Designing a minibinder against a Streptomyces STAS domain

A tyrosine on one of the target's helices is the lone aromatic residue in this site, amid aliphatic side chains, charged groups and a proline-bearing loop. The target is a STAS domain-containing protein from Streptomyces, possibly just one domain of it, and the binder has 69 residues. All structures and binding outcomes here are a model's predictions, not laboratory measurements.

Target sequence: MEATHARTAQEAVVTLDPHRSTQNAPVWIAEAGGRHAVLAFSGTLDSDALQVLEELLMDPRLREPTDWTLEMSGLENIDLASAYALMRAVTRAPKPVSLTVRGARPAVHRVLRQAGLDTVVTYAE

Starting binder: MYSEETKKLVRVIYRYFYEYMGLDPELPEFLEKMVQGVYSDDEVKEIFRQFFISYIKYAQRKRREEARQ

A model of the two together, with the target as the first chain:
């Protein structure tokens, strides 16, 4: 059958670094075990990243944890659409979710408030 | 005329509307009023804010009730 895709995998593997891939993404699952999940954020979450965010929020590792932490100390900016994607993920979770936001800068706080997320989260440093 | 931020928000809500159909019977009417220019940019954002606050709180309550049964 088709074998051409196999011969190029070696070149891709040579440059791959899981930690480098995570550092280039604006959002990733930093931890998911037991009852706790951590989503880490960096840089800017804008419309170009929305699909990536929505796909991450469907990750099966987020189905069991009931305590989500949004680590936002590295997040410089987030648009309102992305904040609503977070709210949507919490409403669709199969179990009730306790949501904590850590390290949000003032600009990020303002967007989360505009989305209404501030009424259902605990903020932490 | 709506800002680009509000236009993006409407597009996101419309994409999610499929999931919210039947949860808020006023949402289609809201869209009609928005096209007619009834709401300001700030009013649109506040209406969406209140909708999502109500929905997320309701959904969380239902999940807690289901988990206790």
């Amino acid at each position: 059958m088709e074998a051409t895709h196999a011969r190029t995998a070696q070149e891709a593997v040579v440059t791959l670094d899981p930690h480098r891939s995570t550092q280039n993404a604006p959002v990733w699952i930093a931890e998911a075990g037991g009852r706790h999940a951590v989503l880490a954020f960096s840089g800017t979450l804008d419309s170009d990243a929305l699909q990536v965010l929505e796909e991450l929020l469907m990750d099966p590792r987020l189905r069991e944890p009931t305590d989500w932490t949004l680590e936002m100390s590295g997040l410089e900016n987030i648009d309102l659409a992305s904040a609503y994607a977070l709210m949507r993920a919490v409403t669709r979770a199969p179990k009730p979710v306790s949501l904590t936001v850590r390290g949000a800068r003032p600009a990020v706080h303002r967007v989360l408030r505009q989305a209404g997320l501030d009424t259902v989260v605990t903020y932490a440093e | 005329m709506y800002s680009e931020e509000t236009k993006k928000l409407v597009r996101v809500i419309y994409r999610y509307f499929y999931e919210y159909m039947g949860l808020d019977p006023e949402l289609p009417e809201f869209l009609e009023k928005m096209v007619q220019g009834v709401y300001s940019d700030d009013e649109v954002k506040e209406i969406f804010r209140q909708f999502f606050i109500s929905y997320i709180k309701y959904a969380q309550r239902k999940r807690r009730e289901e988990a206790r049964q």

That tyrosine is the target's Y84. The binder's helix 1 lies along target residues L80, A81 and Y84 and reaches the charged E54, R88 and R92. Its helix 3 runs from Y84 past M87, T91 and V120 to the loop around P96. Every mutation is in the binder, and each mutant is compared with the template, the best design so far.

1. What follows from E5K and E19K, both in helix 1? The mutant is less likely to bind, by the model, and cannot be placed reliably. In the template, E5 rests against the target's L80, and E19 forms salt bridges with the target's R88 and R92. A lysine facing those arginines would plausibly be repelled, though neither mutation is tested alone.

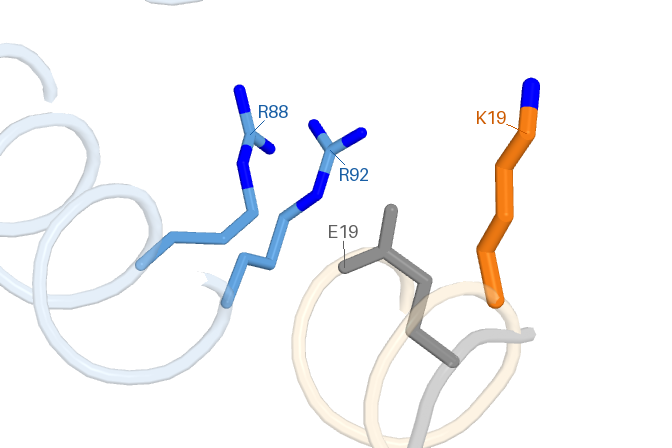
E19K beside the target's R88 and R92, with the old side chain gray, the new one orange and target residues blue. In every panel, a dashed line is a polar contact in that particular model; the discussion ignores those that don't recur across predictions.

2. How does helix 1 take E5D with L9K? Predicted affinity decreases, and the binding geometry becomes uncertain. Aspartate shortens the side chain that meets the target's L80, while lysine brings a charge where L9 lies against the target's Y84. Losing that nonpolar contact is a likely cost, but E5D may contribute.

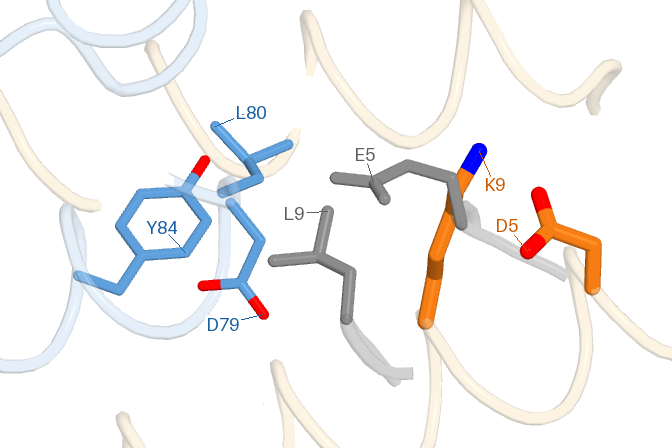
L9K and E5D, laid onto the template's pose, with the target's D79, L80 and Y84.

3. What comes of I13V in helix 1 with R63Q in helix 3? This mutant far outperforms the template in silico and replaces it. V13 touches the target's Y84, whereas I13 has no lasting contact. R63 hydrogen-bonds to the target backbone at A93; Q63 does so at V90, T91 and A93, staying against K95 and P96. The binder's L9 also gains A81 and its Y16 gains Y84, although R49 loses a backbone hydrogen bond to Y84. A closer fit around the tyrosine and less positive charge near K95 could both help.

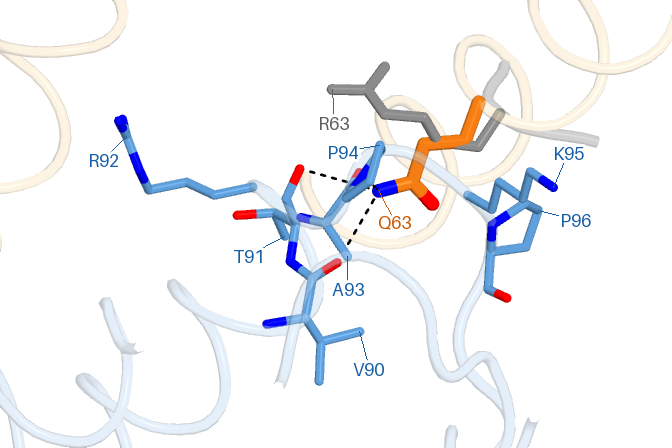
R63Q with the target's stretch from V90 to P96.

4. What does Y20R do in helix 1? It is predicted to be harmful. Y20 has no regular partner on the target, but R20 sits close to the target's R88 and R92, where repulsion is likely. The binder's E19 loses its salt bridge with R92, and L9 and V13 lose the target's A81 and Y84 respectively. A new contact from F52 to the target's A115 apparently falls short of compensating.

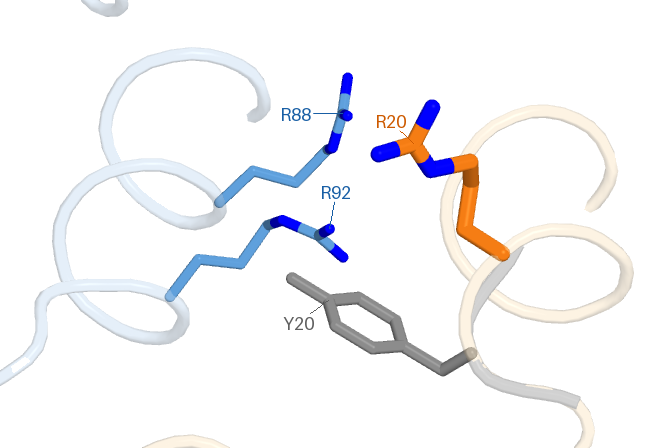
Y20R near the target's R88 and R92, with the old binder laid onto the new pose.

5. And Y20H, paired with K45Q in helix 3? The mutant is probably inferior by the score. Like the tyrosine, H20 finds no consistent partner. K45 leans on the target's L80, whereas Q45 makes a backbone hydrogen bond with Q114. The binder's I56 gains the target's G116, but L9 loses A81 and Y16 loses close contact with E54 and A85, which may account for any decline.

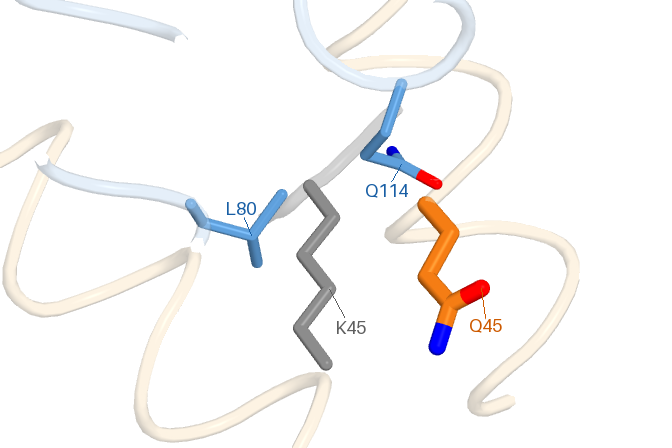
K45Q with the target's L80 and Q114.

6. How do K8R in helix 1 and I56V in helix 3 fare? Predicted affinity increases, and this mutant becomes the template, keeping I13V and R63Q. R8 only grazes the target's S47, as K8 does. V56 retains the isoleucine's contacts with the target's M87, T91 and V120, and the binder's Q60 gains V90. The smaller side chain may let helix 3 settle closer, but the contacts change little and neither mutation can be credited alone.

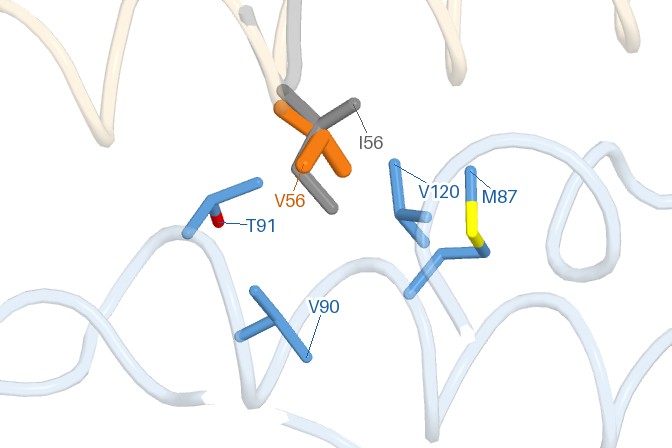
I56V among the target's M87, V90, T91 and V120.

7. What is the effect of R8A in helix 1 with F52L in helix 3? The mutant is far less likely to bind, by the model, which finds no dependable placement for it. R8 merely brushes the target's S47, while F52 lies against both Y84 and M87. Exchanging that broad ring for a smaller, branched side chain is the likelier cause, though the pairing leaves this unproven.

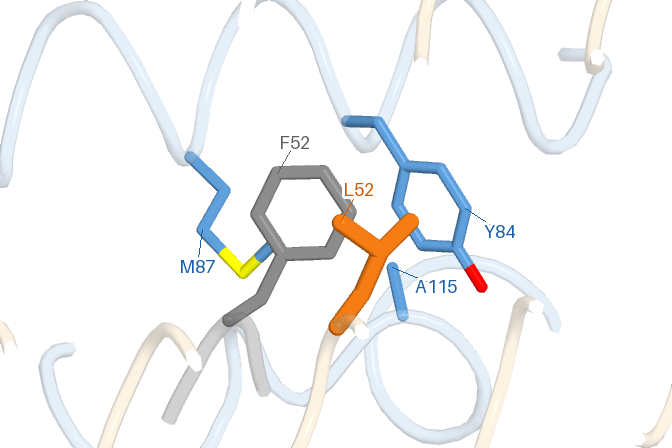
F52L with the target's Y84, M87 and A115.

8. What about F48I alone, in helix 3? It is predicted to be very harmful. I48 still touches the target's Y84, as F48 does, but the binder's V13 loses Y84 and K45 loses L80. R49 trades close contact with the target's Q114 for a hydrogen bond to its backbone, and E19 gains a salt bridge with R88. The flat phenyl ring seems to support the fit around Y84 in a way isoleucine cannot.

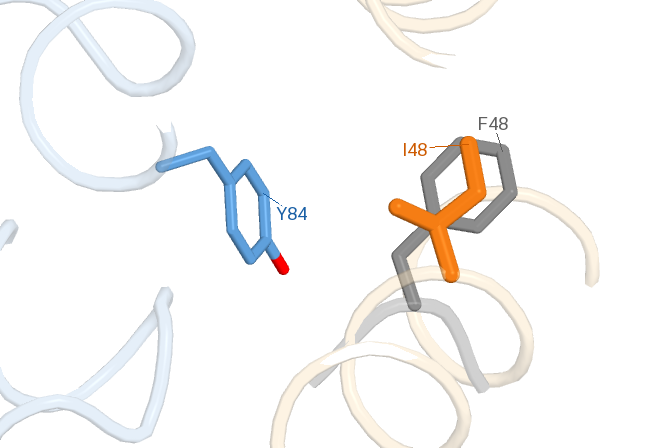
F48I beside the target's Y84.

9. How does L9M in helix 1 compare? It underperforms badly in silico. L9 contacts the target's L80, A81 and Y84, and M9 keeps L80 and Y84 but misses A81. In helix 3, F48 loses the target's Y84 and R49 loses G116. Both leucine and methionine are nonpolar, so leucine's compact, branched shape is presumably what suits this spot.

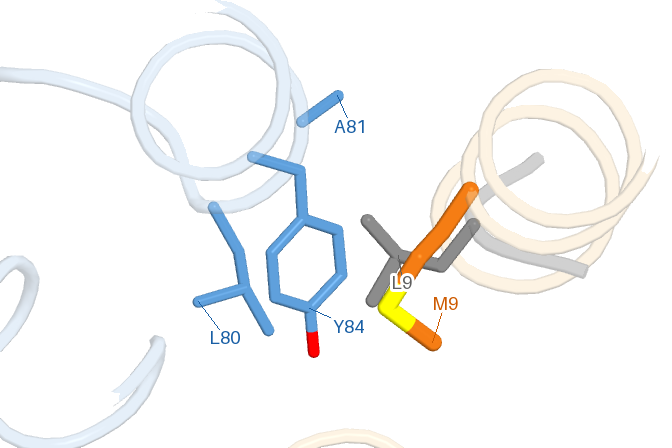
L9M with the target's L80, A81 and Y84.

10. What happens with R8L in helix 1 and K45R in helix 3? Predicted affinity decreases sharply. Where R8 skims the target's S47, L8 meets A81, as the binder's V12 now does too. R45 hardly reaches the target's L80, on which K45 rests. Meanwhile L9 loses L80 and A81, and V13 loses Y84. The new contacts appear to come at the expense of more useful ones.

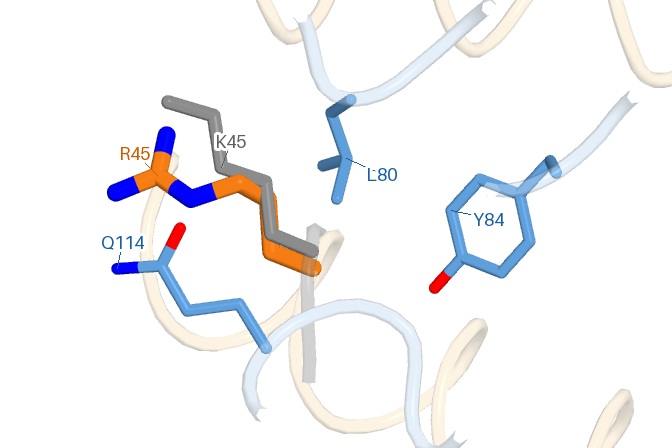
K45R with the target's L80, Y84 and Q114.

11. Where do F52Y and A59S, both in helix 3, lead? The mutant is far inferior by the score, and its position on the target is unresolved. Each mutation adds a hydroxyl to a nonpolar side chain at the interface: F52 against the target's Y84 and M87, and A59 against T91. Burying a hydroxyl without a hydrogen-bond partner is costly, which could apply at either position.

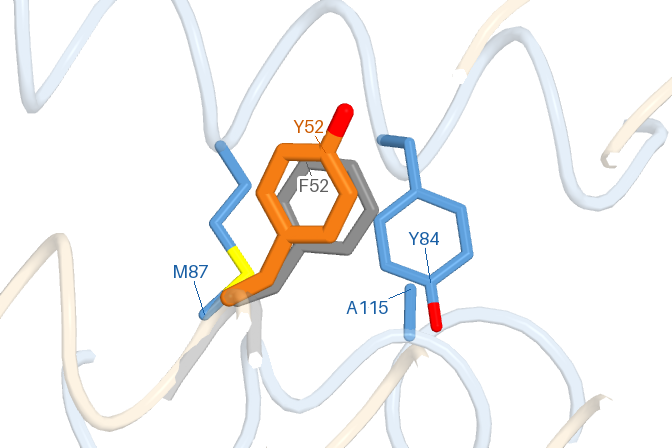
F52Y with the target's Y84, M87 and A115.

12. What do L9F and Y16F make of helix 1? By the model, binding becomes much less likely. F9, like M9, keeps the target's L80 and Y84 but misses A81. F16 stays against the target's Y84 and R88, yet loses A85 and, lacking the hydroxyl, the hydrogen bond to E54. The binder's V12 gains A81, but R15 loses its salt bridge with E54, K45 loses L80 and F48 loses Y84. Poor shape at position 9 and weaker anchoring to E54 may both matter.

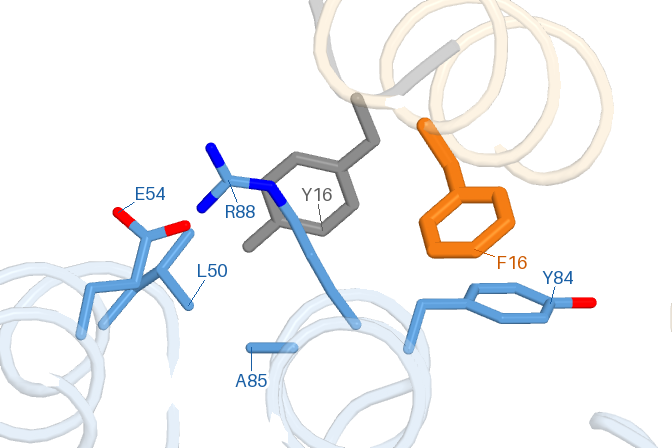
Y16F with the target's L50, E54, Y84, A85 and R88.

13. How do Y55V and A59G play out in helix 3? Together they are predicted to be harmful. V55 sits against the target's T91, which Y55 only brushes, but G59 gives up the alanine's contact with that threonine. The binder's E19 gains a salt bridge with R88. Glycine removes a methyl group and tends to destabilize helices, which may outweigh these gains.

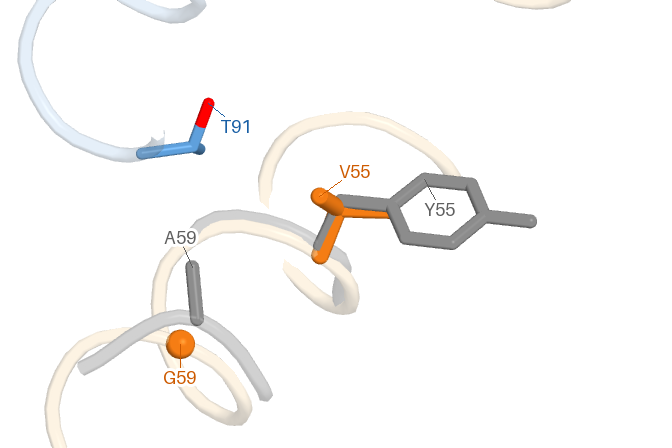
Y55V and A59G beside the target's T91.

14. What results from R15F in helix 1 and Q60L in helix 3? The mutant falls far below the template in silico. R15 forms a salt bridge with the target's E54, while F15 has no stable partner. Q60 touches the target's V90 and hydrogen-bonds to the V97 backbone; L60 lies against T91 and V120 instead. The binder's A67 gains P96, but L9 loses A81, K45 loses L80 and F48 loses Y84. The added nonpolar contacts seem a poor exchange for the polar links.

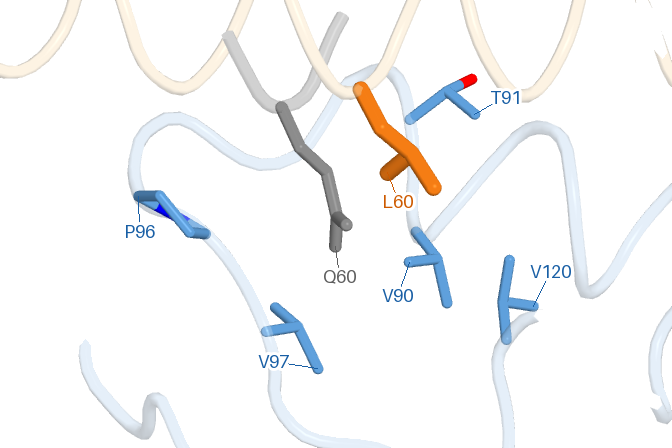
Q60L with the target's V90, T91, P96, V97 and V120.

15. What does F48M do in helix 3? Predicted affinity decreases steeply. M48 fails to hold the phenylalanine's contact with the target's Y84. The binder's L9 loses A81, K45 loses L80, and R49 loses its hydrogen bond to the R113 backbone, while R8 gains S47, and Y55 and Q63 engage T91. With both isoleucine and methionine falling short, position 48 appears to need the ring.

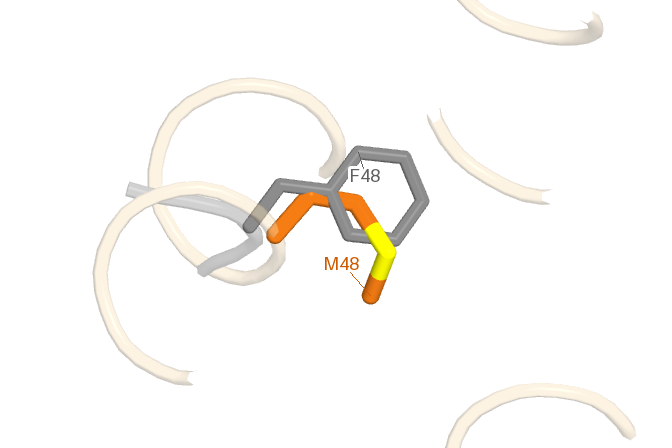
F48M, with the old binder laid onto the new pose and no target residue near enough to draw.

16. How does Q63L in helix 3 turn out? It is far superior by the score and is carried into the template. Q63 hydrogen-bonds to the target backbone at V90, T91 and A93. L63 gives up those bonds, keeps K95 and P96, and adds P94, while the binder's R49 gains the target's A115. Proline rings and the stem of a lysine offer a nonpolar surface, which leucine probably suits better than glutamine or arginine does.

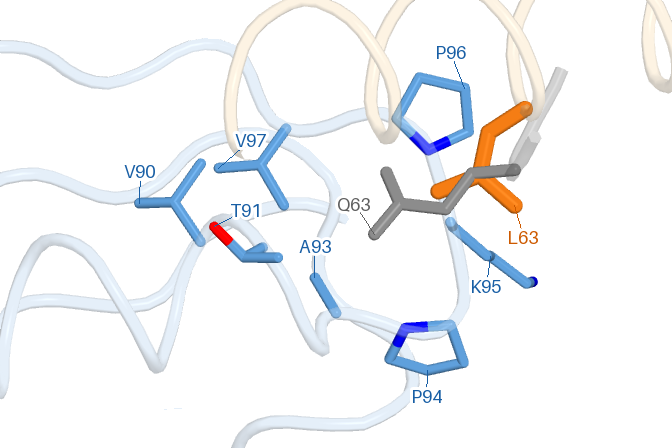
Q63L with the target's V90, T91 and the loop from A93 to V97.

17. What is the outcome of V12R in helix 1? The model rates this mutant far less likely to bind. V12 lightly touches the target's L50 and A81, whereas R12 lies against L50. The contacts do not explain so large a drop, though a long, charged side chain may be hard to accommodate beside these nonpolar residues.

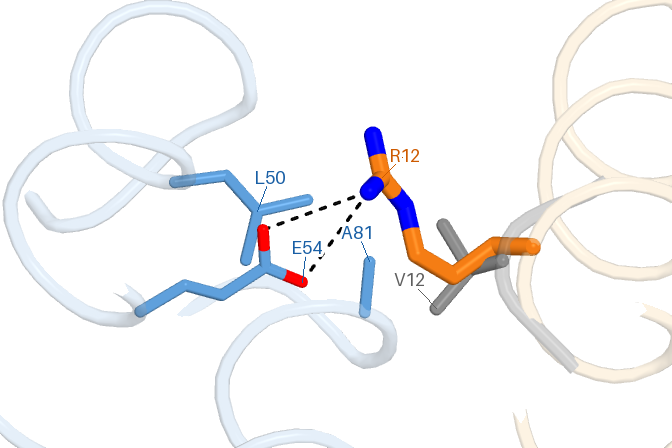
V12R with the target's L50, E54 and A81.

18. What do F52M and I53V bring to helix 3? The pair underperforms in silico. M52 keeps the target's Y84 and M87, and V53 keeps G116 and T119. The binder's V12 gains Y84 and F17 gains R88, but R49 loses both its hydrogen bond to the R113 backbone and its salt bridge with D118. The slimmer side chains may shift the helix enough to break those links.

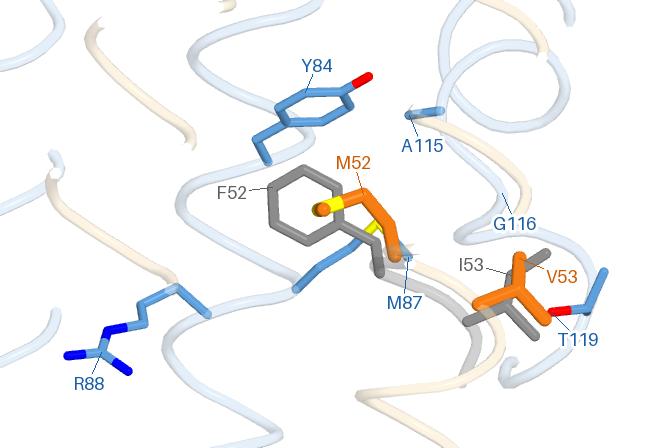
F52M and I53V with the target's Y84, M87, R88, A115, G116 and T119.

The best design overall is mutant 16, which carries K8R, I13V, I56V and R63L relative to the start. It far outperforms the starting binder in silico, and its interface is predicted with confidence.

Final binder: MYSEETKRLVRVVYRYFYEYMGLDPELPEFLEKMVQGVYSDDEVKEIFRQFFISYVKYAQRKLREEARQ

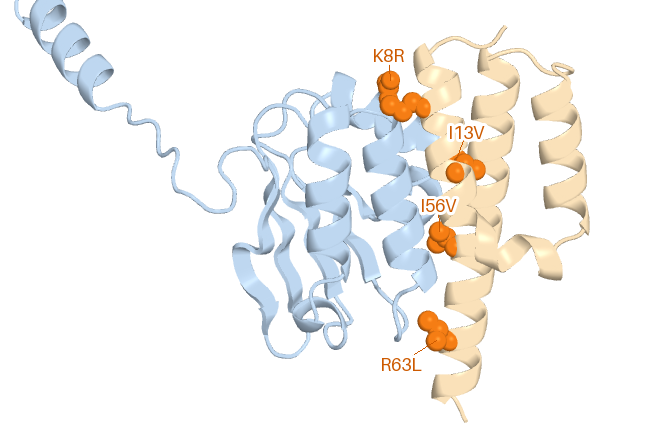
The final complex, with the target pale blue, the binder pale orange and side chains that differ from the start as orange spheres.

The predictions favor a well-fitted nonpolar cluster around the target's Y84, made from the binder's L9, V13, Y16, F48 and F52. Single mutations support leucine at 9 and phenylalanine at 48; phenylalanine at 52 is favored too, though only paired mutations test it. Along helix 3, the best design places I53 against the target's G116 and T119, the compact V56 among M87, V90, T91 and V120, and A59 against T91. At 63, the model prefers leucine on the target's P94–P96 loop to a hydrogen-bonding glutamine.

Around this core, the predictions favor keeping the polar links: the binder's R15 and Y16 to the target's E54, E19 to R92, R49 to D118 and the R113 backbone, and Q60 to the V90 and V97 backbone. They disfavor positive charge facing R88 and R92, arginine at binder position 12, and reshaping the side chains at 9 and 48, even with other nonpolar ones. With less certainty, they also argue against new hydroxyls at 52 and 59, and glycine at 59.